# Designing a minibinder against glycine cleavage system H protein

The target is a bacterial glycine cleavage system H protein, the lipoyl carrier in glycine breakdown.

Target sequence: MAEIQGCELPENLYYDIEKDVWAKPLDGNIVMLGMTDVAQTQAGKILHVTFKKVGSMVRKRGNTATIESGKWVGPIPSPVSGEIIEVNEALLKDPLLLNISPYEDAWVSKVKASDLNELSGLLTGKEAVEKYREKITKDQIQCMRCSSQ

Starting binder, 93 residues: SKLTLKELIEFLKALFEVKDGRIQLKPPTGAEIAFELIRQFVREHGKITEEELEEIKKELWEFLARKYGVEDEDLKEGLGRILEYQVKKVNNE

This is the structural model for those sequences.
């Protein structure tokens, strides 16, 4: 687990750093995705999640869900093209999981990839961490966990 | 002189941006400034009514949609909920 200015970055994930999305390949050409610790910090306390429905097709960087806080609303773009096969319905009842556990409890969607080679356009490992360091430093991001306030 | 609803709306427009496909209050202080402006309005006029809130939502969305070319209904609804959150936060003080 790398950490940069309080921002946690698992080294075993793929990242779309520009969009602040992580991707984890699973068996069966399935890709699990969510928002990074950077994204949850910038959003602040997350209040609402709207999912694109199971069965929907998405293109790479197409919207899988819309996340909103008291100051921020935006999409979670898919890291790959494919079919949304599962959404994390726990986020409907407890969107704060996105702030507390963005990489574990708060995965957002699972996409059955139509072309898993699209992951090769994402960064992973030490290269991803160093590129994210550049973004975190440039934007002066200090990651934090939301309070109840 | 008192802050009018039209002035409040114009100040709020300046605090929002569209960045990387997101509608947000400009970091680092946009949310705090928006809260303080709404608080000033409420102190001067009493609680923001549902009619006033709907006008704020309409005006902010039309401005951002026109300026940045956004058309996404989920973003429109989310902007509305941001504004509702900020107003309710003040109204409940």
């Amino acid at each position: 687990m790398a950490e940069i200015q309080g921002c946690e970055l698992p080294e075993n994930l793929y990242y779309d750093i520009e969009k602040d999305v992580w991707a984890k390949p699973l068996d069966g050409n399935i890709v699990m995705l969510g928002m990074t610790d950077v994204a949850q910090t910038q959003a602040g306390k997350i209040l609402h999640v709207t999912f694109k429905k199971v069965g929907s097709m998405v293109r790479k960087r197409g919207n899988t869900a819309t996340i909103e806080s008291g100051k921020w609303v935006g999409p979670i773009p898919s890291p790959v093209s494919g079919e949304i096969i599962e959404v994390n319905e726990a986020l409907l009842k407890d969107p704060l999981l996105l702030n507390i556990s963005p990489y574990e409890d708060a995965w957002v969607s699972k996409v059955k990839a139509s072309d898993l080679n699209e992951l090769s356009g994402l960064l992973t490992g030490k290269e991803a961490v160093e590129k994210y360091r550049e973004k975190i430093t440039k934007d002066q991001i200090q990651c934090m966990r939301c309070s109840s306030q | 002189s008192k802050l009018t609803l039209k002035e409040l709306i114009e100040f709020l427009k300046a605090l929002f941006e569209v960045k990387d496909g997101r509608i947000q209050l400009k970091p680092p202080t946009g949310a705090e400034i928006a809260f303080e402006l709404i608080r000033q309005f409420v102190r001067e006029h009493g609680k923001i009514t549902e009619e006033e809130l709907e006008e704020i939502k309409k005006e902010l969305w039309e401005f951002l949609a026109r300026k940045y070319g956004v058309e996404d209904e989920d973003l429109k609804e989310g902007l509305g909920r941001i504004l509702e959150y900020q107003v309710k936060k003040v109204n409940n003080e």

The site centres on the target's G70 and K71, in a loop, and the following strand from W72 to P75, flanked by K19, D20, L47, H48, T66 and E68. The binder meets it mainly with its second strand and fourth helix. All structures and outcomes here are computed, and none has been tested in the laboratory.

Each variant applies one or more swaps to the binder and is compared with the running best, initially the starting design.

## 1. Y85V

What happens when valine replaces the binder's Y85, on the fourth helix?

Prediction: The variant is about level with the start, which remains the running best. The tyrosine rests against target L47 and G70, while valine makes no lasting contact. Hydrogen bonds from binder Q24 and Q86 also disappear, so these contacts seem dispensable here.

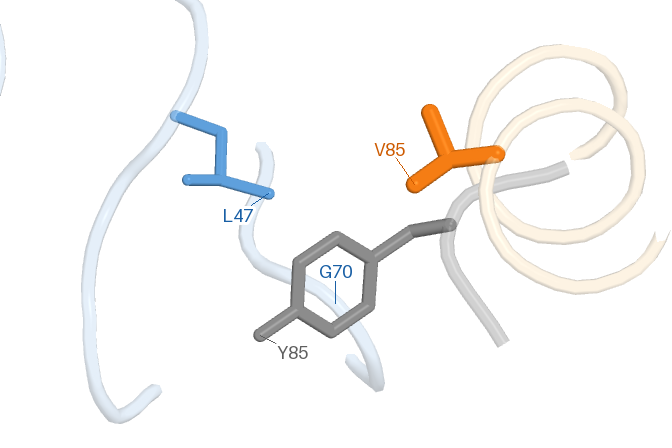
Y85V near target L47 and G70, with the old side chain gray, the new one orange and target residues blue. In every panel, a dashed line is a polar contact in that particular model; the text goes by what most predictions agree on, which may be fewer bonds.

## 2. Q24R, L75Q and L79V

How does the binder respond to Q24R on the second strand, with L75Q and L79V on the fourth helix?

Prediction: It comes out behind. R24 still lies against target W72 but lacks glutamine's hydrogen bond. L75 packs against target V73, whereas polar Q75 only grazes that area. Position 79 hardly reaches V73 with either residue. Lost hydrophobic packing may matter, though no swap is isolated.

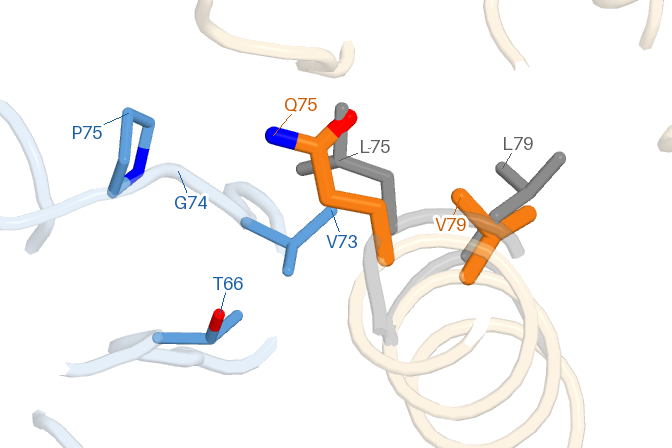
L75Q and L79V beside target T66, V73, G74 and P75.

## 3. R22K

What does lysine do in place of the binder's R22, on the second strand?

Prediction: Predicted affinity is lower. Arginine forms a salt bridge with target D20, hydrogen bonds to the K19 backbone and lies against W72 and G74. Lysine keeps only the packing, and binder Q24 loses its bond to W72. Charge alone seems insufficient without arginine's broad guanidinium group.

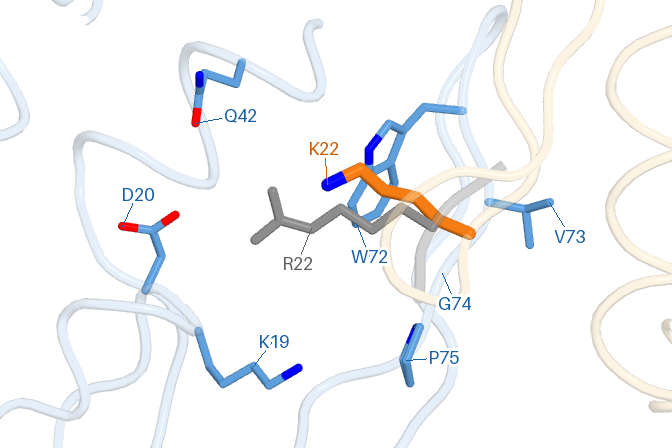
R22K among target K19, D20, Q42 and W72 to P75.

## 4. R81Y

What follows from putting tyrosine at the binder's R81, on the fourth helix?

Prediction: The variant falls far behind, with no reliable placement on the target. Arginine leans on target H48 and E68 and forms a salt bridge with the latter. A neutral ring cannot supply that charge pairing, which may explain the drop.

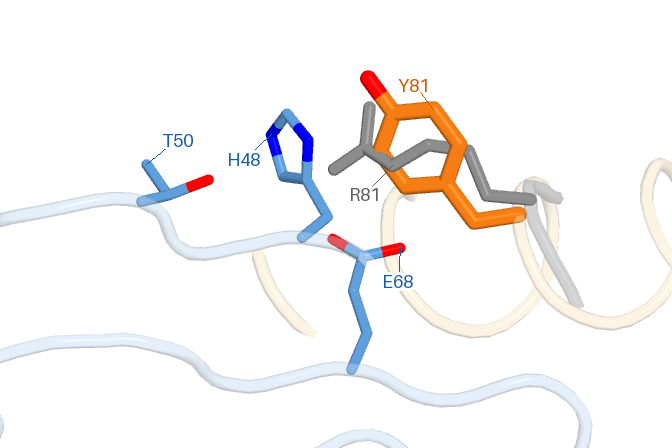
R81Y laid onto the earlier design's pose, with target H48, T50 and E68.

## 5. D20N

What if the binder's own D20, in a loop, becomes asparagine?

Prediction: This variant comes out ahead and becomes the running best. Aspartate only brushes target K19, and asparagine brushes both E18 and K19. Such faint contacts explain little, but removing a negative charge near the target's acidic E18 and D20 could ease repulsion.

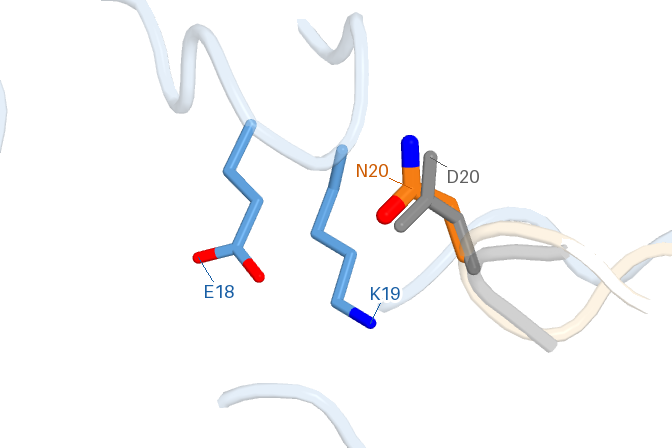
Binder swap D20N beside target E18 and K19.

## 6. I23P

How does proline fare at the binder's I23, in the second strand?

Prediction: The design is far less likely to bind, by the model, and has no dependable pose. I23 packs against target V73 and pairs with it backbone to backbone. Proline lacks an amide hydrogen and bends strands, so it probably disrupts this pairing.

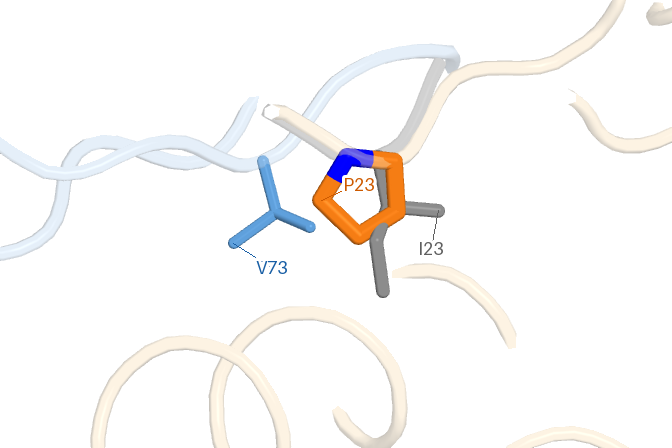
I23P opposite target V73.

## 7. Q24W, L25N and R81N

What comes of combining Q24W and L25N in the strand with R81N in the helix?

Prediction: Predicted affinity is far lower, and the binder's position is uncertain. In the running best, Q24 hydrogen bonds to target W72, L25 packs and pairs backbones with K71, and R81 bridges to E68. Added bulk, lost hydrophobicity and lost charge could each contribute.

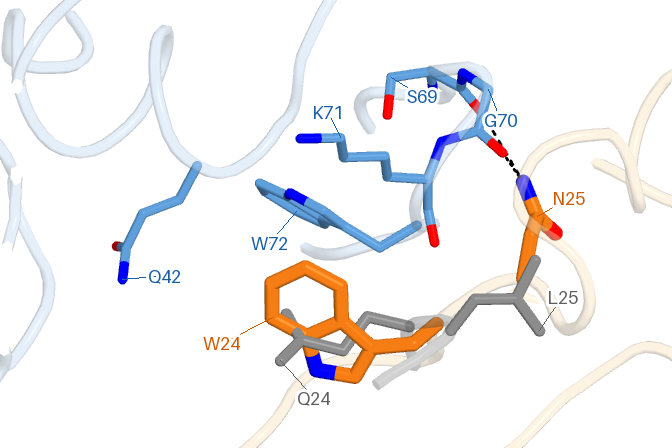
Q24W and L25N near target Q42 and S69 to W72.

## 8. R22K

What does R22K do now that the binder carries N20?

Prediction: It lands far behind the running best. Lysine again stays against target W72 and G74 but gives up the links to K19 and D20, and binder Q24 again loses its hydrogen bond. Added packing of binder R81 against target H48 does not compensate.

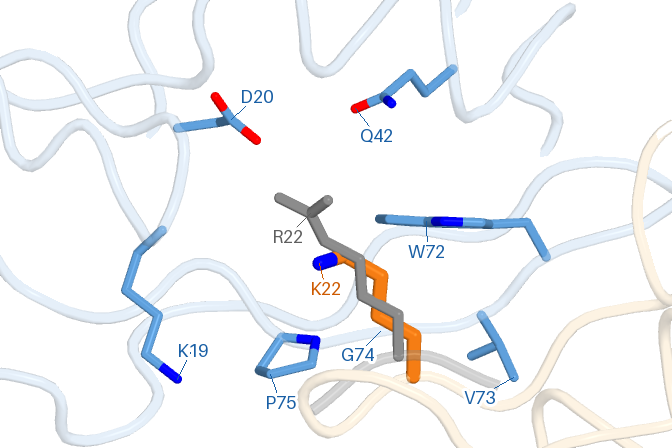
R22K in the N20 design, with target K19, D20, Q42 and W72 to P75.

## 9. L75M

What happens with methionine at the binder's L75, on the fourth helix?

Prediction: Predicted affinity is higher, and M75 joins N20 in the running best. Leucine packs against target V73, while methionine also reaches G74. Its longer, flexible, nonpolar chain plausibly fits this surface better. Binder N20 also gains a hydrogen bond to the target's E18 backbone, and R81 settles against H48.

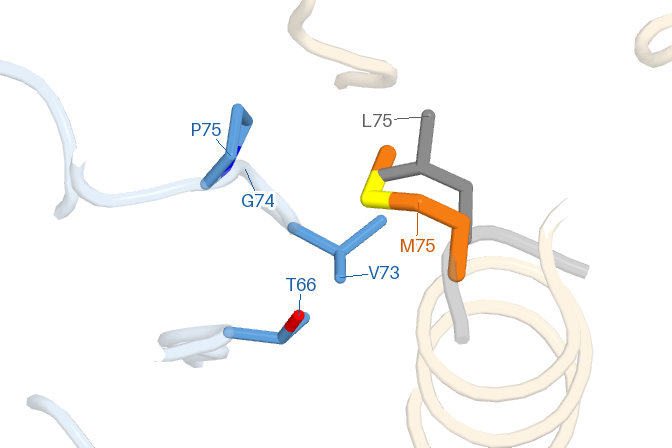
L75M beside target T66, V73, G74 and P75.

## 10. F35K

What is the effect of lysine at the binder's F35, on the second helix?

Prediction: The result is essentially unchanged, and the swap is not kept. Neither residue holds a contact with the target, which may be why such different chemistry is tolerated. Binder M75 extends to target P75 without evident benefit.

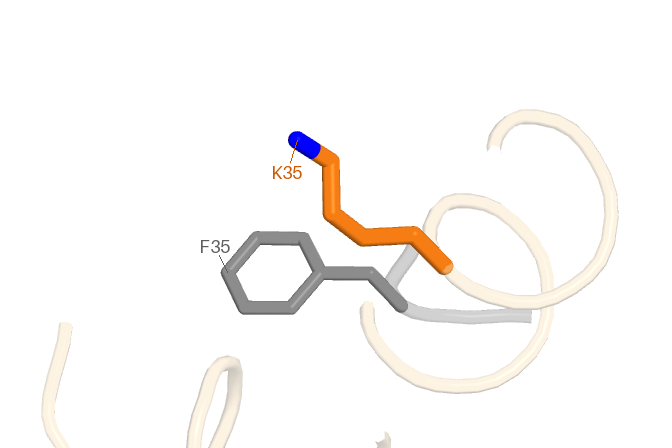
F35K, with no target residue close enough to draw.

## 11. I23V

What if the binder's I23 becomes valine?

Prediction: The variant comes out far behind. Valine keeps both the backbone pairing and the packing with target V73, so the contacts do not explain the result. Isoleucine's extra carbon might support the binder's own fold.

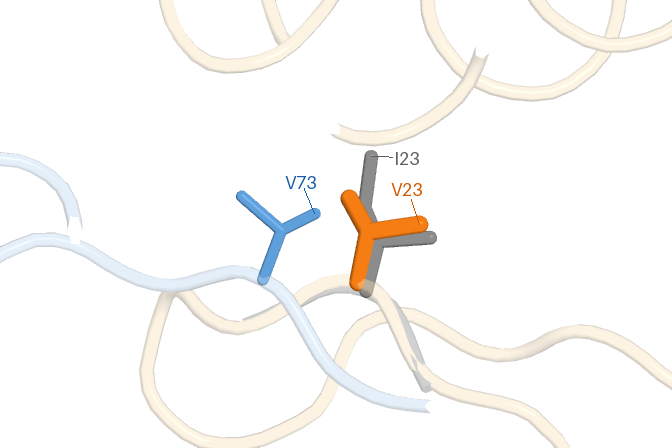
I23V opposite target V73.

## 12. N20D, D74E and I82M

How does the binder fare with N20D in the loop, plus D74E and I82M on the fourth helix?

Prediction: It is less likely to bind, by the model. Aspartate at 20 loses the hydrogen bonds that N20 now makes to target E18 and K19. E74 hydrogen bonds to target T66, which D74 simply rests against, and M82 covers G70 to V73 as isoleucine does. Variant 5 makes the reversal at 20 a suspect, though the other swaps may contribute.

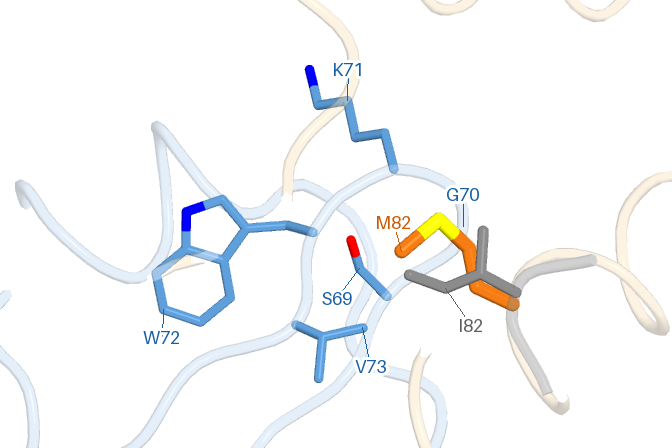
I82M against target S69 to V73.

## 13. Q24V, K67E and M75A

What results from Q24V in the strand, K67E on the third helix and M75A on the fourth?

Prediction: The design drops far behind, and no convincing complex emerges. Valine cannot make Q24's side-chain hydrogen bond to target W72, and alanine is probably too short to cover V73 and G74 as M75 does. K67 has no stable target contact to lose. This variant alone cannot apportion the effect.

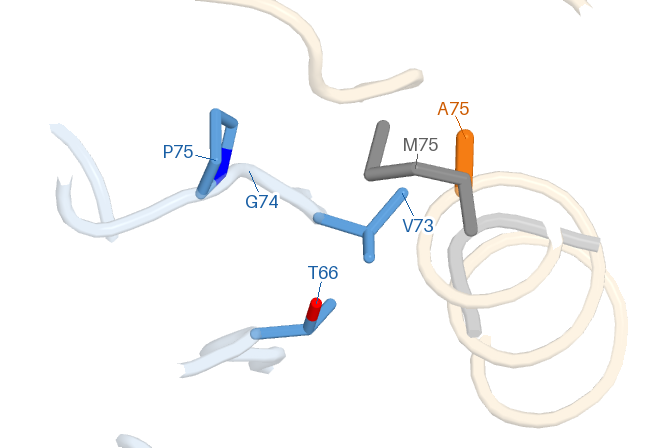
M75A laid onto the earlier design's pose, with target T66, V73, G74 and P75.

## 14. K67E

What does the binder's K67E do alone?

Prediction: Predicted affinity stays about the same, and the running best stands. Neither lysine nor glutamate engages the target. This points to Q24V, M75A or both as the likely cause of the previous drop.

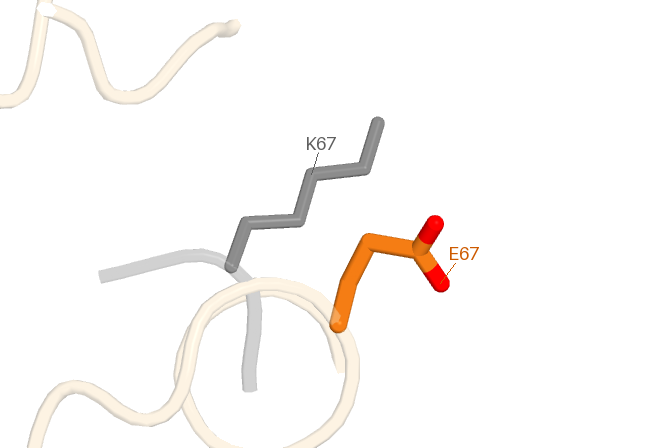
K67E, with no target residue near enough to show.

## 15. F11L, I82L and Q86N

What happens with F11L on the first helix, and I82L and Q86N on the fourth?

Prediction: The variant comes out ahead, and all three swaps enter the running best. Position 11 stays clear of the target. L82 covers target G70 to V73 like isoleucine, and N86 keeps glutamine's hydrogen bond to the G70 backbone.

Elsewhere, binder R81 gains a hydrogen bond to target T50 and M75 reaches P75, while I23 stops packing against V73. The helix may sit better, but no single swap can be credited.

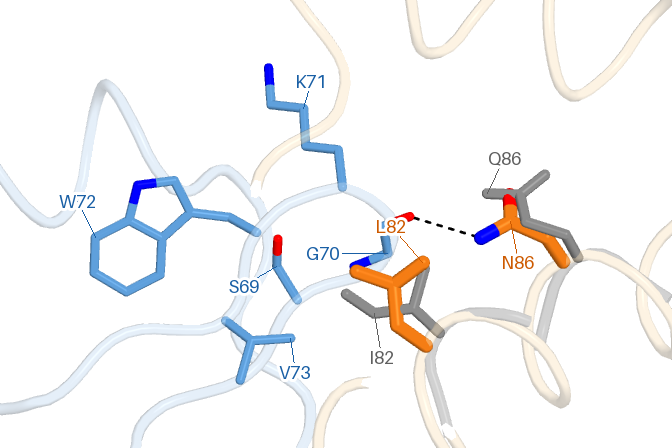
I82L and Q86N beside target S69 to V73.

## 16. G78N

What if the binder's G78, on the fourth helix, becomes asparagine?

Prediction: Predicted affinity is much lower. Glycine only skims target E68 and V73. Asparagine packs against V73, but binder M75 loses its hold on V73, G74 and P75. The added side chain probably crowds a spot where the helix needs to lie close.

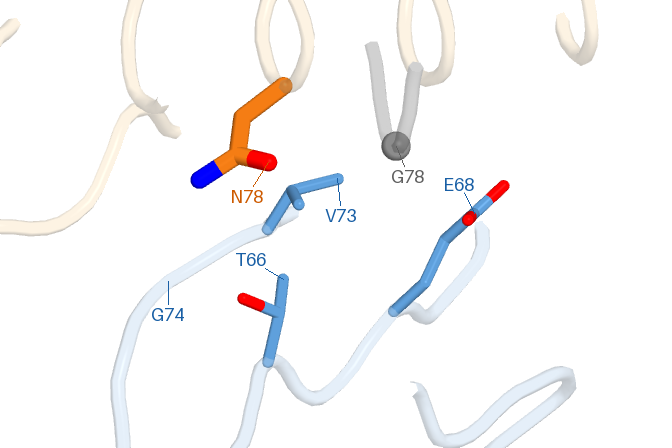
G78N near target T66, E68, V73 and G74.

## 17. R81Q

How does glutamine fare at the binder's R81?

Prediction: The design is much less likely to bind, by the model, and lacks a trustworthy pose. Arginine here touches target H48, hydrogen bonds to T50 and forms a salt bridge with E68. Glutamine is polar but shorter and neutral. As with tyrosine, the missing charge is a likely cause.

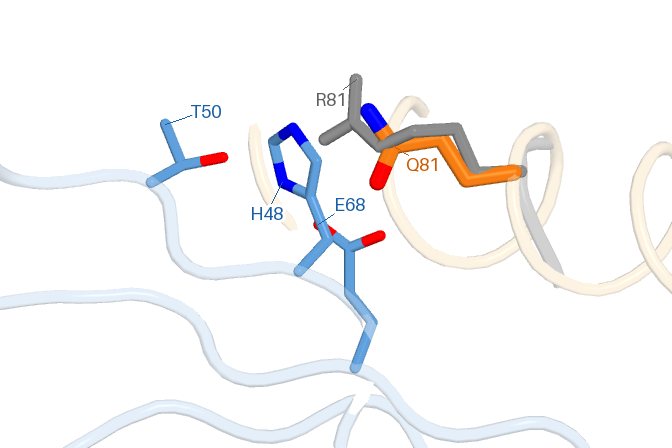
R81Q laid onto the earlier design's pose, with target H48, T50 and E68.

## What this target wants from a binder

The overall best is variant 15, carrying F11L, D20N, L75M, I82L and Q86N. It comes out far ahead of the start in the prediction, with a confidently modelled interface.

Final binder: SKLTLKELIELLKALFEVKNGRIQLKPPTGAEIAFELIRQFVREHGKITEEELEEIKKELWEFLARKYGVEDEDMKEGLGRLLEYNVKKVNNE

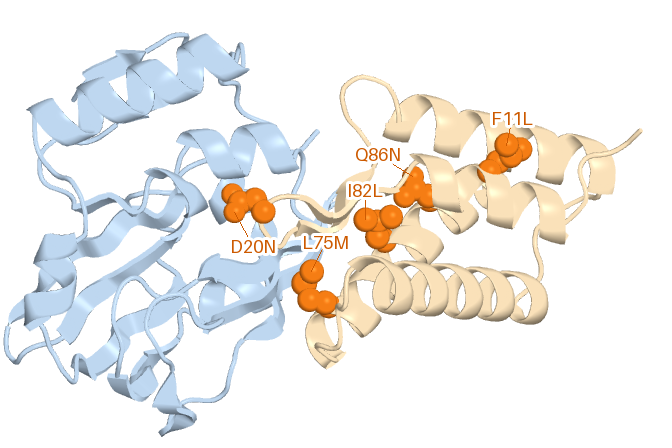
The final complex, with the target pale blue, the binder pale orange and side chains that differ from the start as orange spheres.

The predictions favor a binder strand that pairs with the backbone of target K71 and V73, through L25 and I23. They also favor arginine at both 22 and 81, meeting target D20 and E68 respectively and hydrogen bonding to their neighbours. At binder position 20, near target E18, neutral asparagine is preferred to aspartate.

On the fourth helix, the model favors methionine at 75 across target V73 to P75, and glycine at 78, apparently for clearance. The best design also has a nonpolar side chain at 82 over G70 to V73 and an amide at 86 bonded to G70, though neither is tested alone. Binder positions 35, 67 and 85 each tolerate the swap tried.

The predictions argue against lysine at 22, neutral residues at 81, proline or valine at 23, and added bulk at 78. Small or polar residues at 75 and replacements for Q24 also fare poorly, but only in combinations, so that evidence is weaker.